Variants of a nanobody against glucose PTS transporter subunit EIIB

Target, glucose PTS transporter subunit EIIB: MTSSVWTAPGSDVKGQSEPSGAHGSAGWSQAHSQRGHAMSKAEKIIAGLGGAGNIVEVEACITRLRTEVKDASLVNEGALKAAGAHGVLAAGTAVQVIVGPEADTLAEDIEDLL

Starting nanobody, numbered sequentially along the chain: DVQLVESGGGLVQAGGSLRLSCAASGFTLDNSYEYWGRQAPGKGREWVSGILGPDGSTAYASSVKGRFTISRDNAKNTLYLQMNNLKPEDTALYYCARVDLDPDDSDDKLYWGQGTQVTVSS

In silico complex, binder last:
């Protein structure tokens, strides 16, 4: 199994080229904050799972996202349901997020953001 | 083995109501996600509503929210869809489906029945 920890600082450039605060302001505009900061369903699910750093694995299976997380206490079921999950089943660090028939597409979107 | 048999479809006038039933043979579905889907002639399948067996959580497509209610009678192992304020666009073959949720089982099975026809006339 290949490691999913891919985000080394400066992966496209040796050495840090941008301060981290500047990324937060790249879509900066009060007139566009609701559009520029609207989180996708995939982004909301990542947040509900405790953030990208908490996610070990995500796999689509028919109507569910089968996930493994590092720290189960960071999983927020209320946030996942608010993100559109139909339900959440957690067994330790194995967390299943029921999303319906779009699970394959959603898993791809999540993987693109990890 | 799981068998799913739908009933309760029929012809109804717009604004009317129907209740669909899906009888499952087997035991409680604690490890299952069950849902209603529909397919209108010449269209793809559309998810309508689902219920999560372990905690009873429900979800609805926006097109039916407020008009349809999914429920489950665990003693009868039966899934229901109460459909109110029916519209001609609700005309479709309605089917129930079951998906296993075992975290250790990577070979999920999707079971569905033959469906029950709902026709809504204006």
């Amino acid at each position: 199994m290949t490691s999913s920890v891919w985000t080394a600082p400066g992966s496209d450039v040796k050495g840090q080229s941008e301060p981290s605060g500047a990324h937060g302001s790249a879509g900066w505009s009060q007139a566009h904050s609701q559009r520029g900061h609207a989180m996708s369903k995939a982004e909301k699910i990542i947040a509900g799972l405790g953030g990208a750093g908490n996610i070990v694995e995500v796999e689509a299976c028919i109507t569910r996202l089968r996930t493994e997380v590092k720290d189960a206490s960071l999983v927020n079921e209320g946030a996942l349901k608010a993100a559109g999950a139909h339900g959440v089943l957690a067994a330790g660090t194995a967390v299943q997020v029921i999303v319906g028939p779009e699970a394959d597409t959603l898993a791809e979107d999540i993987e693109d953001l990890l | 083995d799981v068998q799913l048999v739908e009933s309760g479809g029929g012809l109804v006038q717009a604004g009317g109501s129907l209740r669909l039933s899906c009888a499952a043979s087997g035991f409680t579905l604690d490890n299952s996600y069950e849902y209603w889907g529909r397919q209108a002639p010449g269209k793809g399948r559309e998810w309508v509503s689902g219920i999560l067996g372990p905690d009873g959580s429900t979800a609805y497509a926006s097109s039916v929210k407020g008009r349809f209610t999914i429920s489950r009678d665990n003693a009868k192992n039966t899934l229901y869809l109460q459909m109110n304020n029916l519209k001609p666009e609700d005309t479709a073959l309605y089917y129930c489906a079951r998906v296993d949720l075992d975290p250790d089982d990577s070979d999920d099975k999707l079971y569905w029945g033959q469906g029950t026809q709902v026709t809504v006339s204006s």

All structures and binding outcomes here are predicted by computer, and none is measured.

Variant 1. L101→F + S106→H, both in CDR3, outperforms the starting design in silico by a wide margin. Like the leucine, F101 lies against target R64 and I98, though it loses target L89. Where serine only grazed the surface, H106 rests on target E59 and R66 and hydrogen-bonds to E59. These gains seem to outweigh a lost salt bridge between binder D55 and target K81, and the variant becomes the current lead.

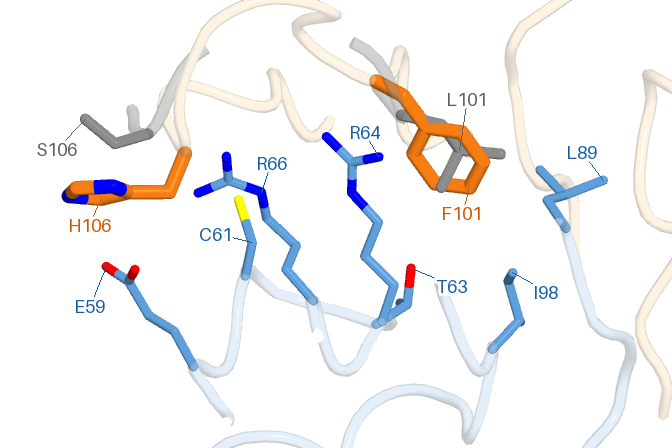
L101→F + S106→H near target E59, R64, R66 and I98, with old side chains gray, new ones orange and target residues blue. The close-ups each come from a single predicted structure, whose polar contacts are dashed; only those that persist from model to model count as bonds in the text.

Variant 2. With P54→M in CDR2 + D102→Q in CDR3, computed binding goes down. Methionine still touches target L89, and glutamine keeps the backbone hydrogen bond to target R64. The nanobody shifts, however: its F101 gains target L89, but its L52 leaves target G87 and L89, and its V99 leaves target I62. These indirect losses may explain the decline, and the lead is unchanged.

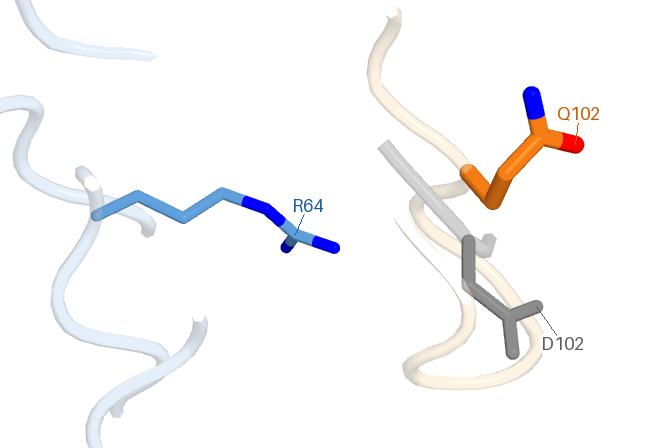
D102→Q beside target R64.

Variant 3. P54→S + H106→P leaves computed binding about level. Serine retains little of the contact with target L89, and P106 keeps target R66 but gives up E59. In the shifted pose, binder F101 reaches target L89, while binder P103 meets target Q96 and makes a backbone hydrogen bond to R64. Gains and losses appear to cancel, and neither mutation is kept.

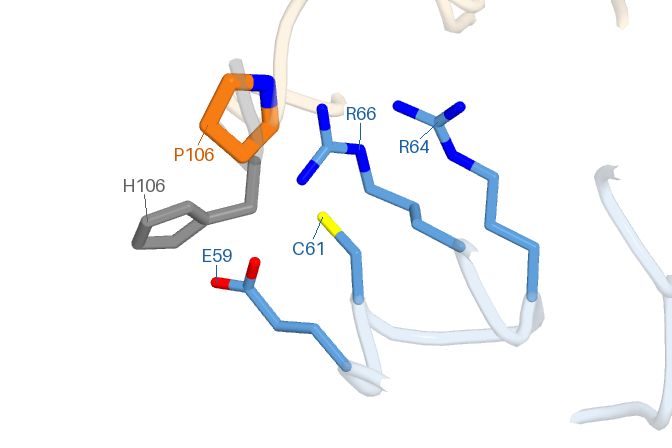
H106→P among target E59, C61, R64 and R66.

Variant 4. H106→I + D108→W is strongly disfavored by the calculation. In the lead, D108 of CDR3 sits against target C61 and I62 and forms a salt bridge with R64. Tryptophan replaces that charge with bulk, while isoleucine cannot reproduce the histidine's hydrogen bond to target E59. No reliable complex is predicted, so either loss could be responsible. Both mutations are dropped.

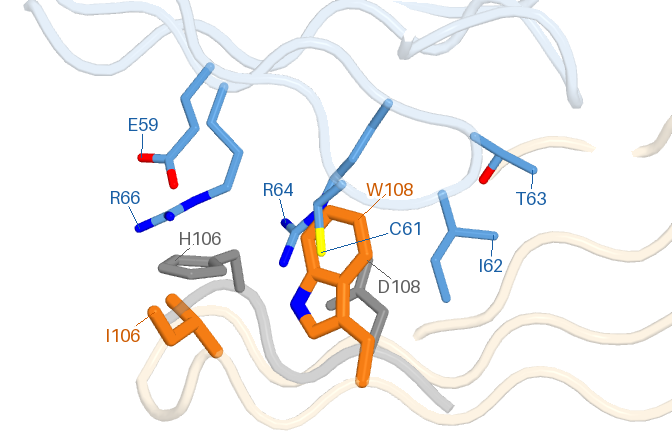
H106→I + D108→W overlaid on the lead's pose, near target E59, I62, R64 and R66.

Variant 5. Y33→V + D108→L badly underperforms the lead in silico. Y33, in CDR1, normally covers target T63, H86 and I98 and hydrogen-bonds to H86. Valine has neither its reach nor its hydroxyl, and leucine at 108 cannot pair with the charge of target R64. These are plausible causes only, because the variant cannot be placed with confidence.

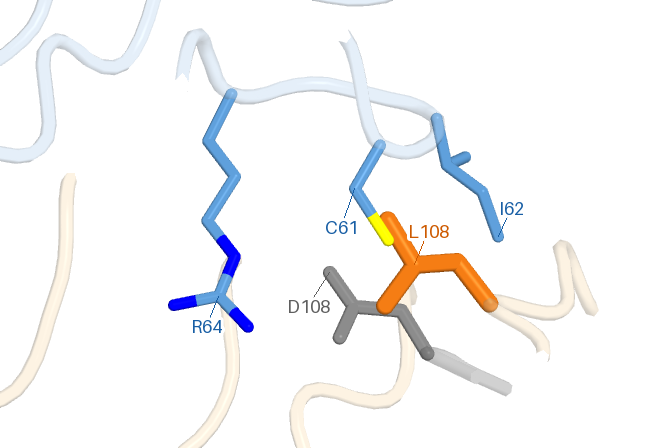
D108→L overlaid on the lead's pose, beside target C61, I62 and R64.

Variant 6. S57→Q + V99→F sends computed binding sharply down. In the lead, S57 of CDR2 only skims target K81, H86 and G87, while V99 of CDR3 leans on target I62. Both replacements are larger, and a phenyl ring may crowd the space that valine fills, but there is no dependable pose in which to check this.

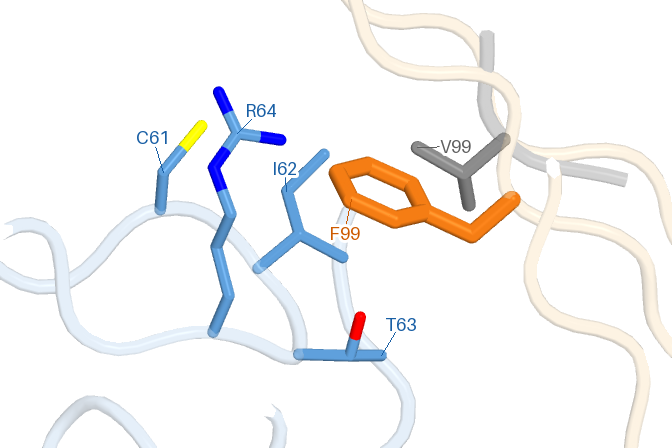
V99→F near target C61, I62, T63 and R64.

Variant 7. The calculation heavily disfavors V99→E + F101→L. Glutamate keeps the contact with target I62 and adds hydrogen bonds to T63 and a salt bridge to R64, but binder D108 loses its own bridge to that arginine. L101 trades target I98 for L89 and a backbone hydrogen bond to Q96, and binder L52 also leaves I98. The new polar bonds may not repay the cost of stripping water from a carboxylate and removing an aromatic ring.

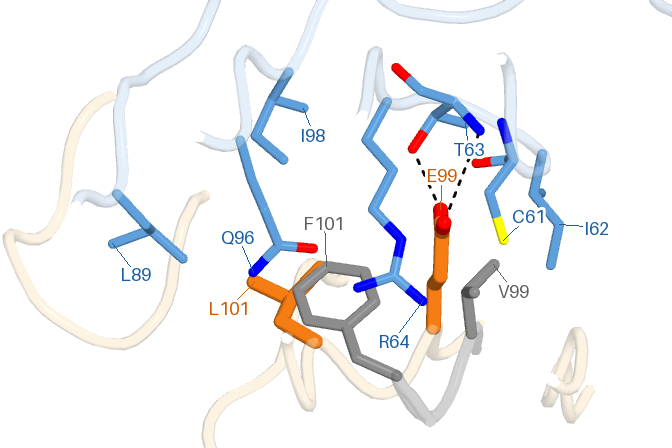
V99→E + F101→L among target I62, T63, R64, L89, Q96 and I98.

Variant 8. Y35→A + L52→I underperforms severely in silico. The lead's Y35, in CDR1, touches target W6 and P101, and its L52, in CDR2, spans target G87, L89 and I98. Alanine removes a ring, and isoleucine moves a branch closer to the backbone. Either could spoil the nonpolar fit, though the predicted arrangement is too uncertain to tell.

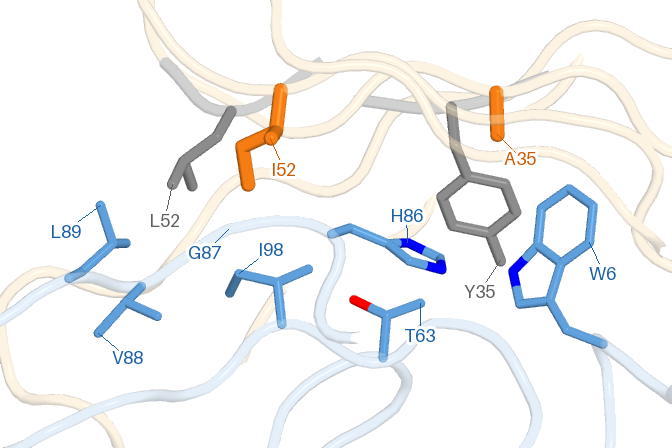
Y35→A + L52→I near target W6, H86, G87, L89 and I98.

Variant 9. For A59→T + D108→M, computed binding falls steeply. In the lead, A59 of CDR2 rests against target H86, and threonine adds bulk there. Methionine, being uncharged, cannot replace the aspartate's salt bridge to target R64. No trustworthy pose emerges to separate the two effects, and the lead stands.

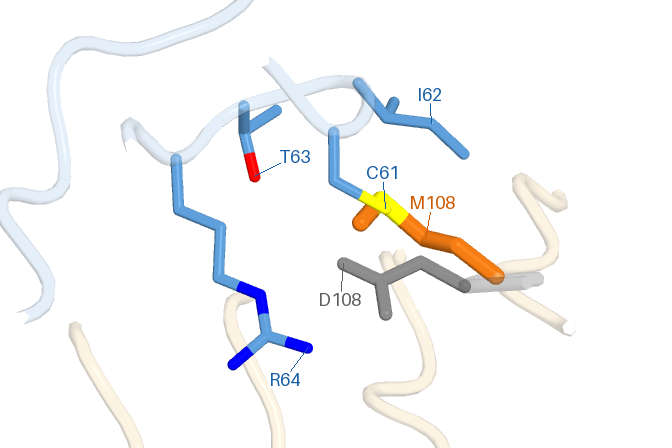
D108→M overlaid on the lead's pose, near target C61, I62, T63 and R64.

Variant 10. A59→T + V99→T is disfavored by the calculation. T59 still meets target H86, and T99 keeps target I62 while adding a hydrogen bond to T63. Binder L52 loses target L89, but other contacts form, so the contacts do not clearly explain the decline. Because a defined pose survives with A59→T here, D108→M is the likelier cause of its loss in variant 9.

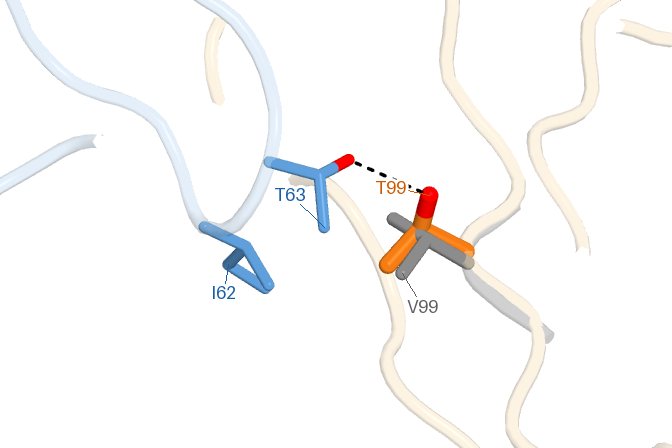
V99→T beside target I62 and T63.

Variant 11. With F101→W + D105→S, computed binding goes up. Tryptophan preserves the packing against target R64 and I98, and its ring NH offers a donor that phenylalanine lacks, consistent with a new hydrogen bond to target Q96. D105 of CDR3 only brushed target R64 and R66, whereas S105 makes a backbone hydrogen bond to R64. Either mutation may contribute, and both pass into the current lead.

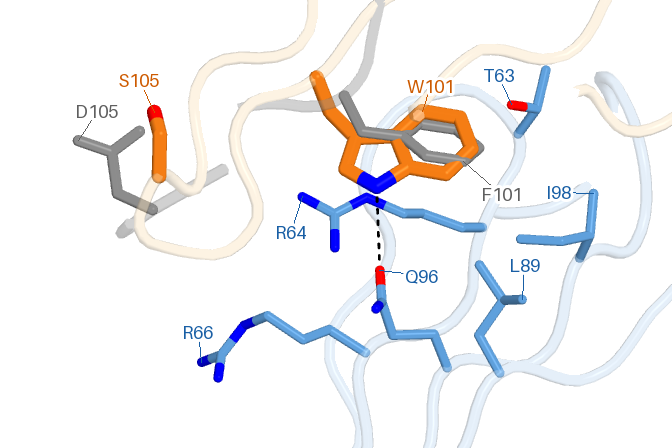
F101→W + D105→S among target R64, R66, Q96 and I98.

Variant 12. W101→L + H106→S greatly underperforms the new lead in silico. Leucine hardly reaches target R64 and I98, and the hydrogen bond to Q96 disappears. Serine still bonds to target E59 and touches C61, but lacks the histidine's packing against E59 and R66 and its bond to R66. Renewed links from binder D55 and S57 to target K81 apparently cannot make up for the missing rings.

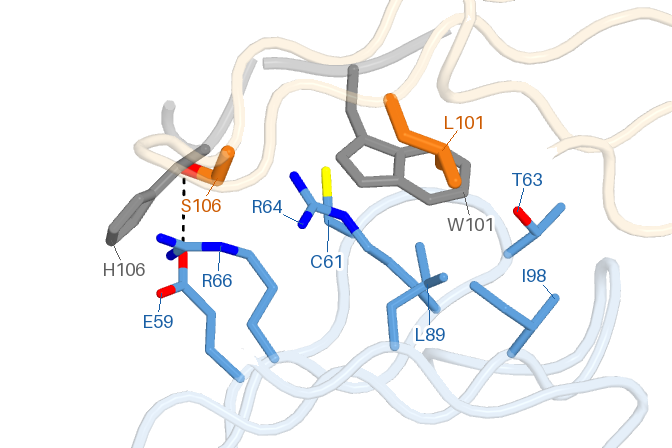
W101→L + H106→S near target E59, C61, R64, R66 and I98.

Variant 13. A59→Y + H106→R is disfavored by a large margin in the calculation. Tyrosine extends from target H86 to K81 and G87 and hydrogen-bonds to the backbone of V88. R106 forms a salt bridge with target E59 but also brings its positive charge close to target R66. The pose moves, separating binder L52 from target I98 and binder V99 from target I62, and breaking the bond from W101 to target Q96. Repulsion, added bulk or both may be to blame.

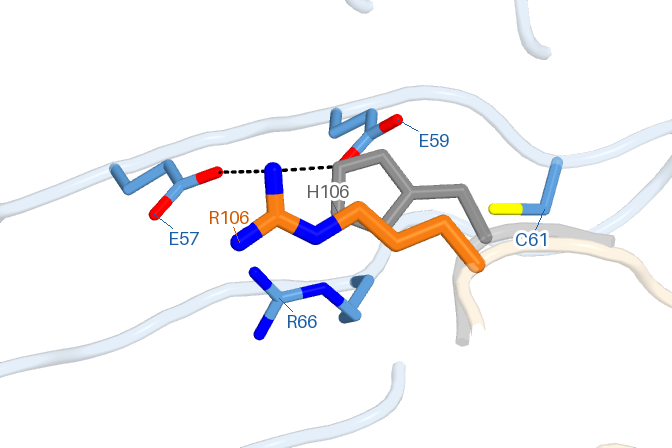
H106→R among target E57, E59, C61 and R66.

Variant 14. W101→F + P103→F outperforms the lead in silico. P103 of CDR3 had no lasting contact, whereas F103 lies across target L89, A90, A91, A94 and Q96 and makes a backbone hydrogen bond to Q96. F101 keeps target R64, exchanges I98 for L89 and gives up the tryptophan's hydrogen bond. As the pose adjusts, binder D102 gains a backbone hydrogen bond to target R64, and framework W112 meets target W6. Covering the largely nonpolar strand surface is the likeliest benefit, though the mutations are not tested apart. This becomes the current lead.

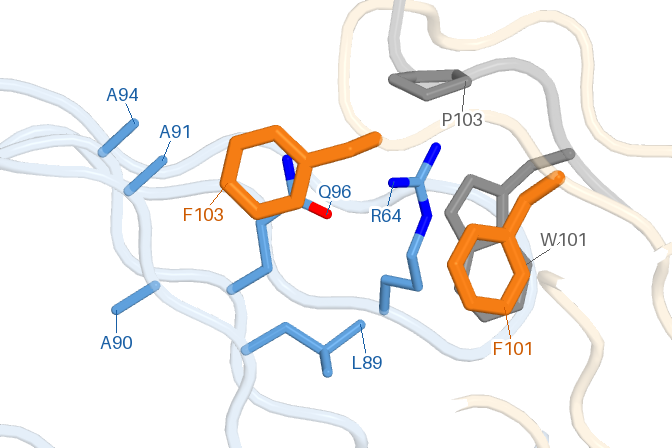
W101→F + P103→F beside target R64, L89, A90, A91, A94 and Q96.

Variant 15. F101→W + F103→I brings computed binding down. Tryptophan recovers target I98 and the hydrogen bond to Q96, but isoleucine only grazes the target and no longer covers its L89, A90, A91 and A94. Since W101 served in an earlier lead, losing the ring at 103 is the more probable cause. Neither mutation is kept.

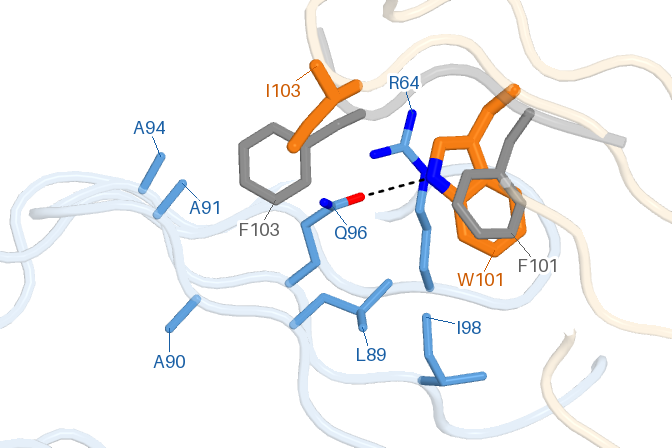
F101→W + F103→I near target R64, L89, A91, Q96 and I98.

Variant 16. The calculation strongly disfavors F103→W + D108→T. Tryptophan may be too large for the surface that F103 covers, and threonine cannot form a salt bridge with target R64. As with the other replacements of D108, no credible pose is found, which points to the missing aspartate and leaves the effect of W103 unresolved.

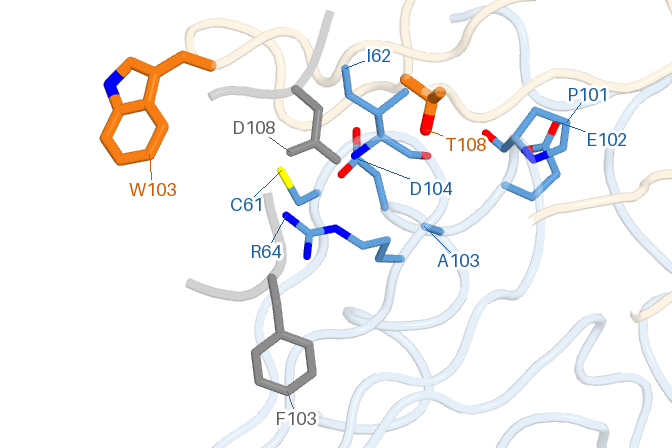
F103→W + D108→T overlaid on the lead's pose, with target C61, I62 and R64.

The best design overall is variant 14, which carries L101→F + P103→F + D105→S + S106→H relative to the start. It far outperforms the start in silico, and its interface is predicted with confidence.

Its sequence: DVQLVESGGGLVQAGGSLRLSCAASGFTLDNSYEYWGRQAPGKGREWVSGILGPDGSTAYASSVKGRFTISRDNAKNTLYLQMNNLKPEDTALYYCARVDFDFDSHDDKLYWGQGTQVTVSS

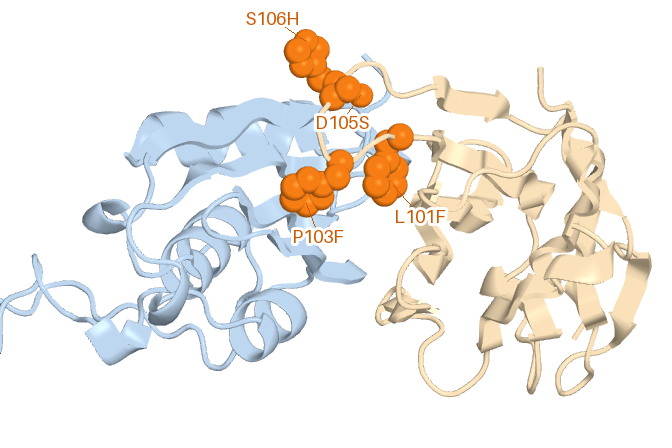
The whole final complex, with the target pale blue, the binder pale orange and side chains that differ from the start as orange spheres.

Against this target, the predictions favor a CDR3 that combines a well-placed acid with several rings. Binder D108 pairs with target R64, phenylalanine or tryptophan at 101 lies against the same arginine, and F103 covers the target strands around L89 and A94. Binder H106 rests on target R66, S105 supplies backbone hydrogen bonds, and the nonpolar V99 and L110 meet target I62.

Outside CDR3, the favored designs keep binder Y33, W47 and a small A59 around target H86, and binder L52 on target G87, L89 and I98. In the best design, binder Y35, R45, Y95 and W112 also gather around target W6.

The predictions disfavor variants that remove the charge at binder position 108, return 101 to leucine, shrink Y33 or Y35, make 99 bulky or polar, or put arginine at 106 beside target R66. Every variant carries two mutations, so these single-position preferences are inferences. Extra hydrogen bonds and salt bridges do not ensure better predicted binding, especially when existing packing is lost along the way.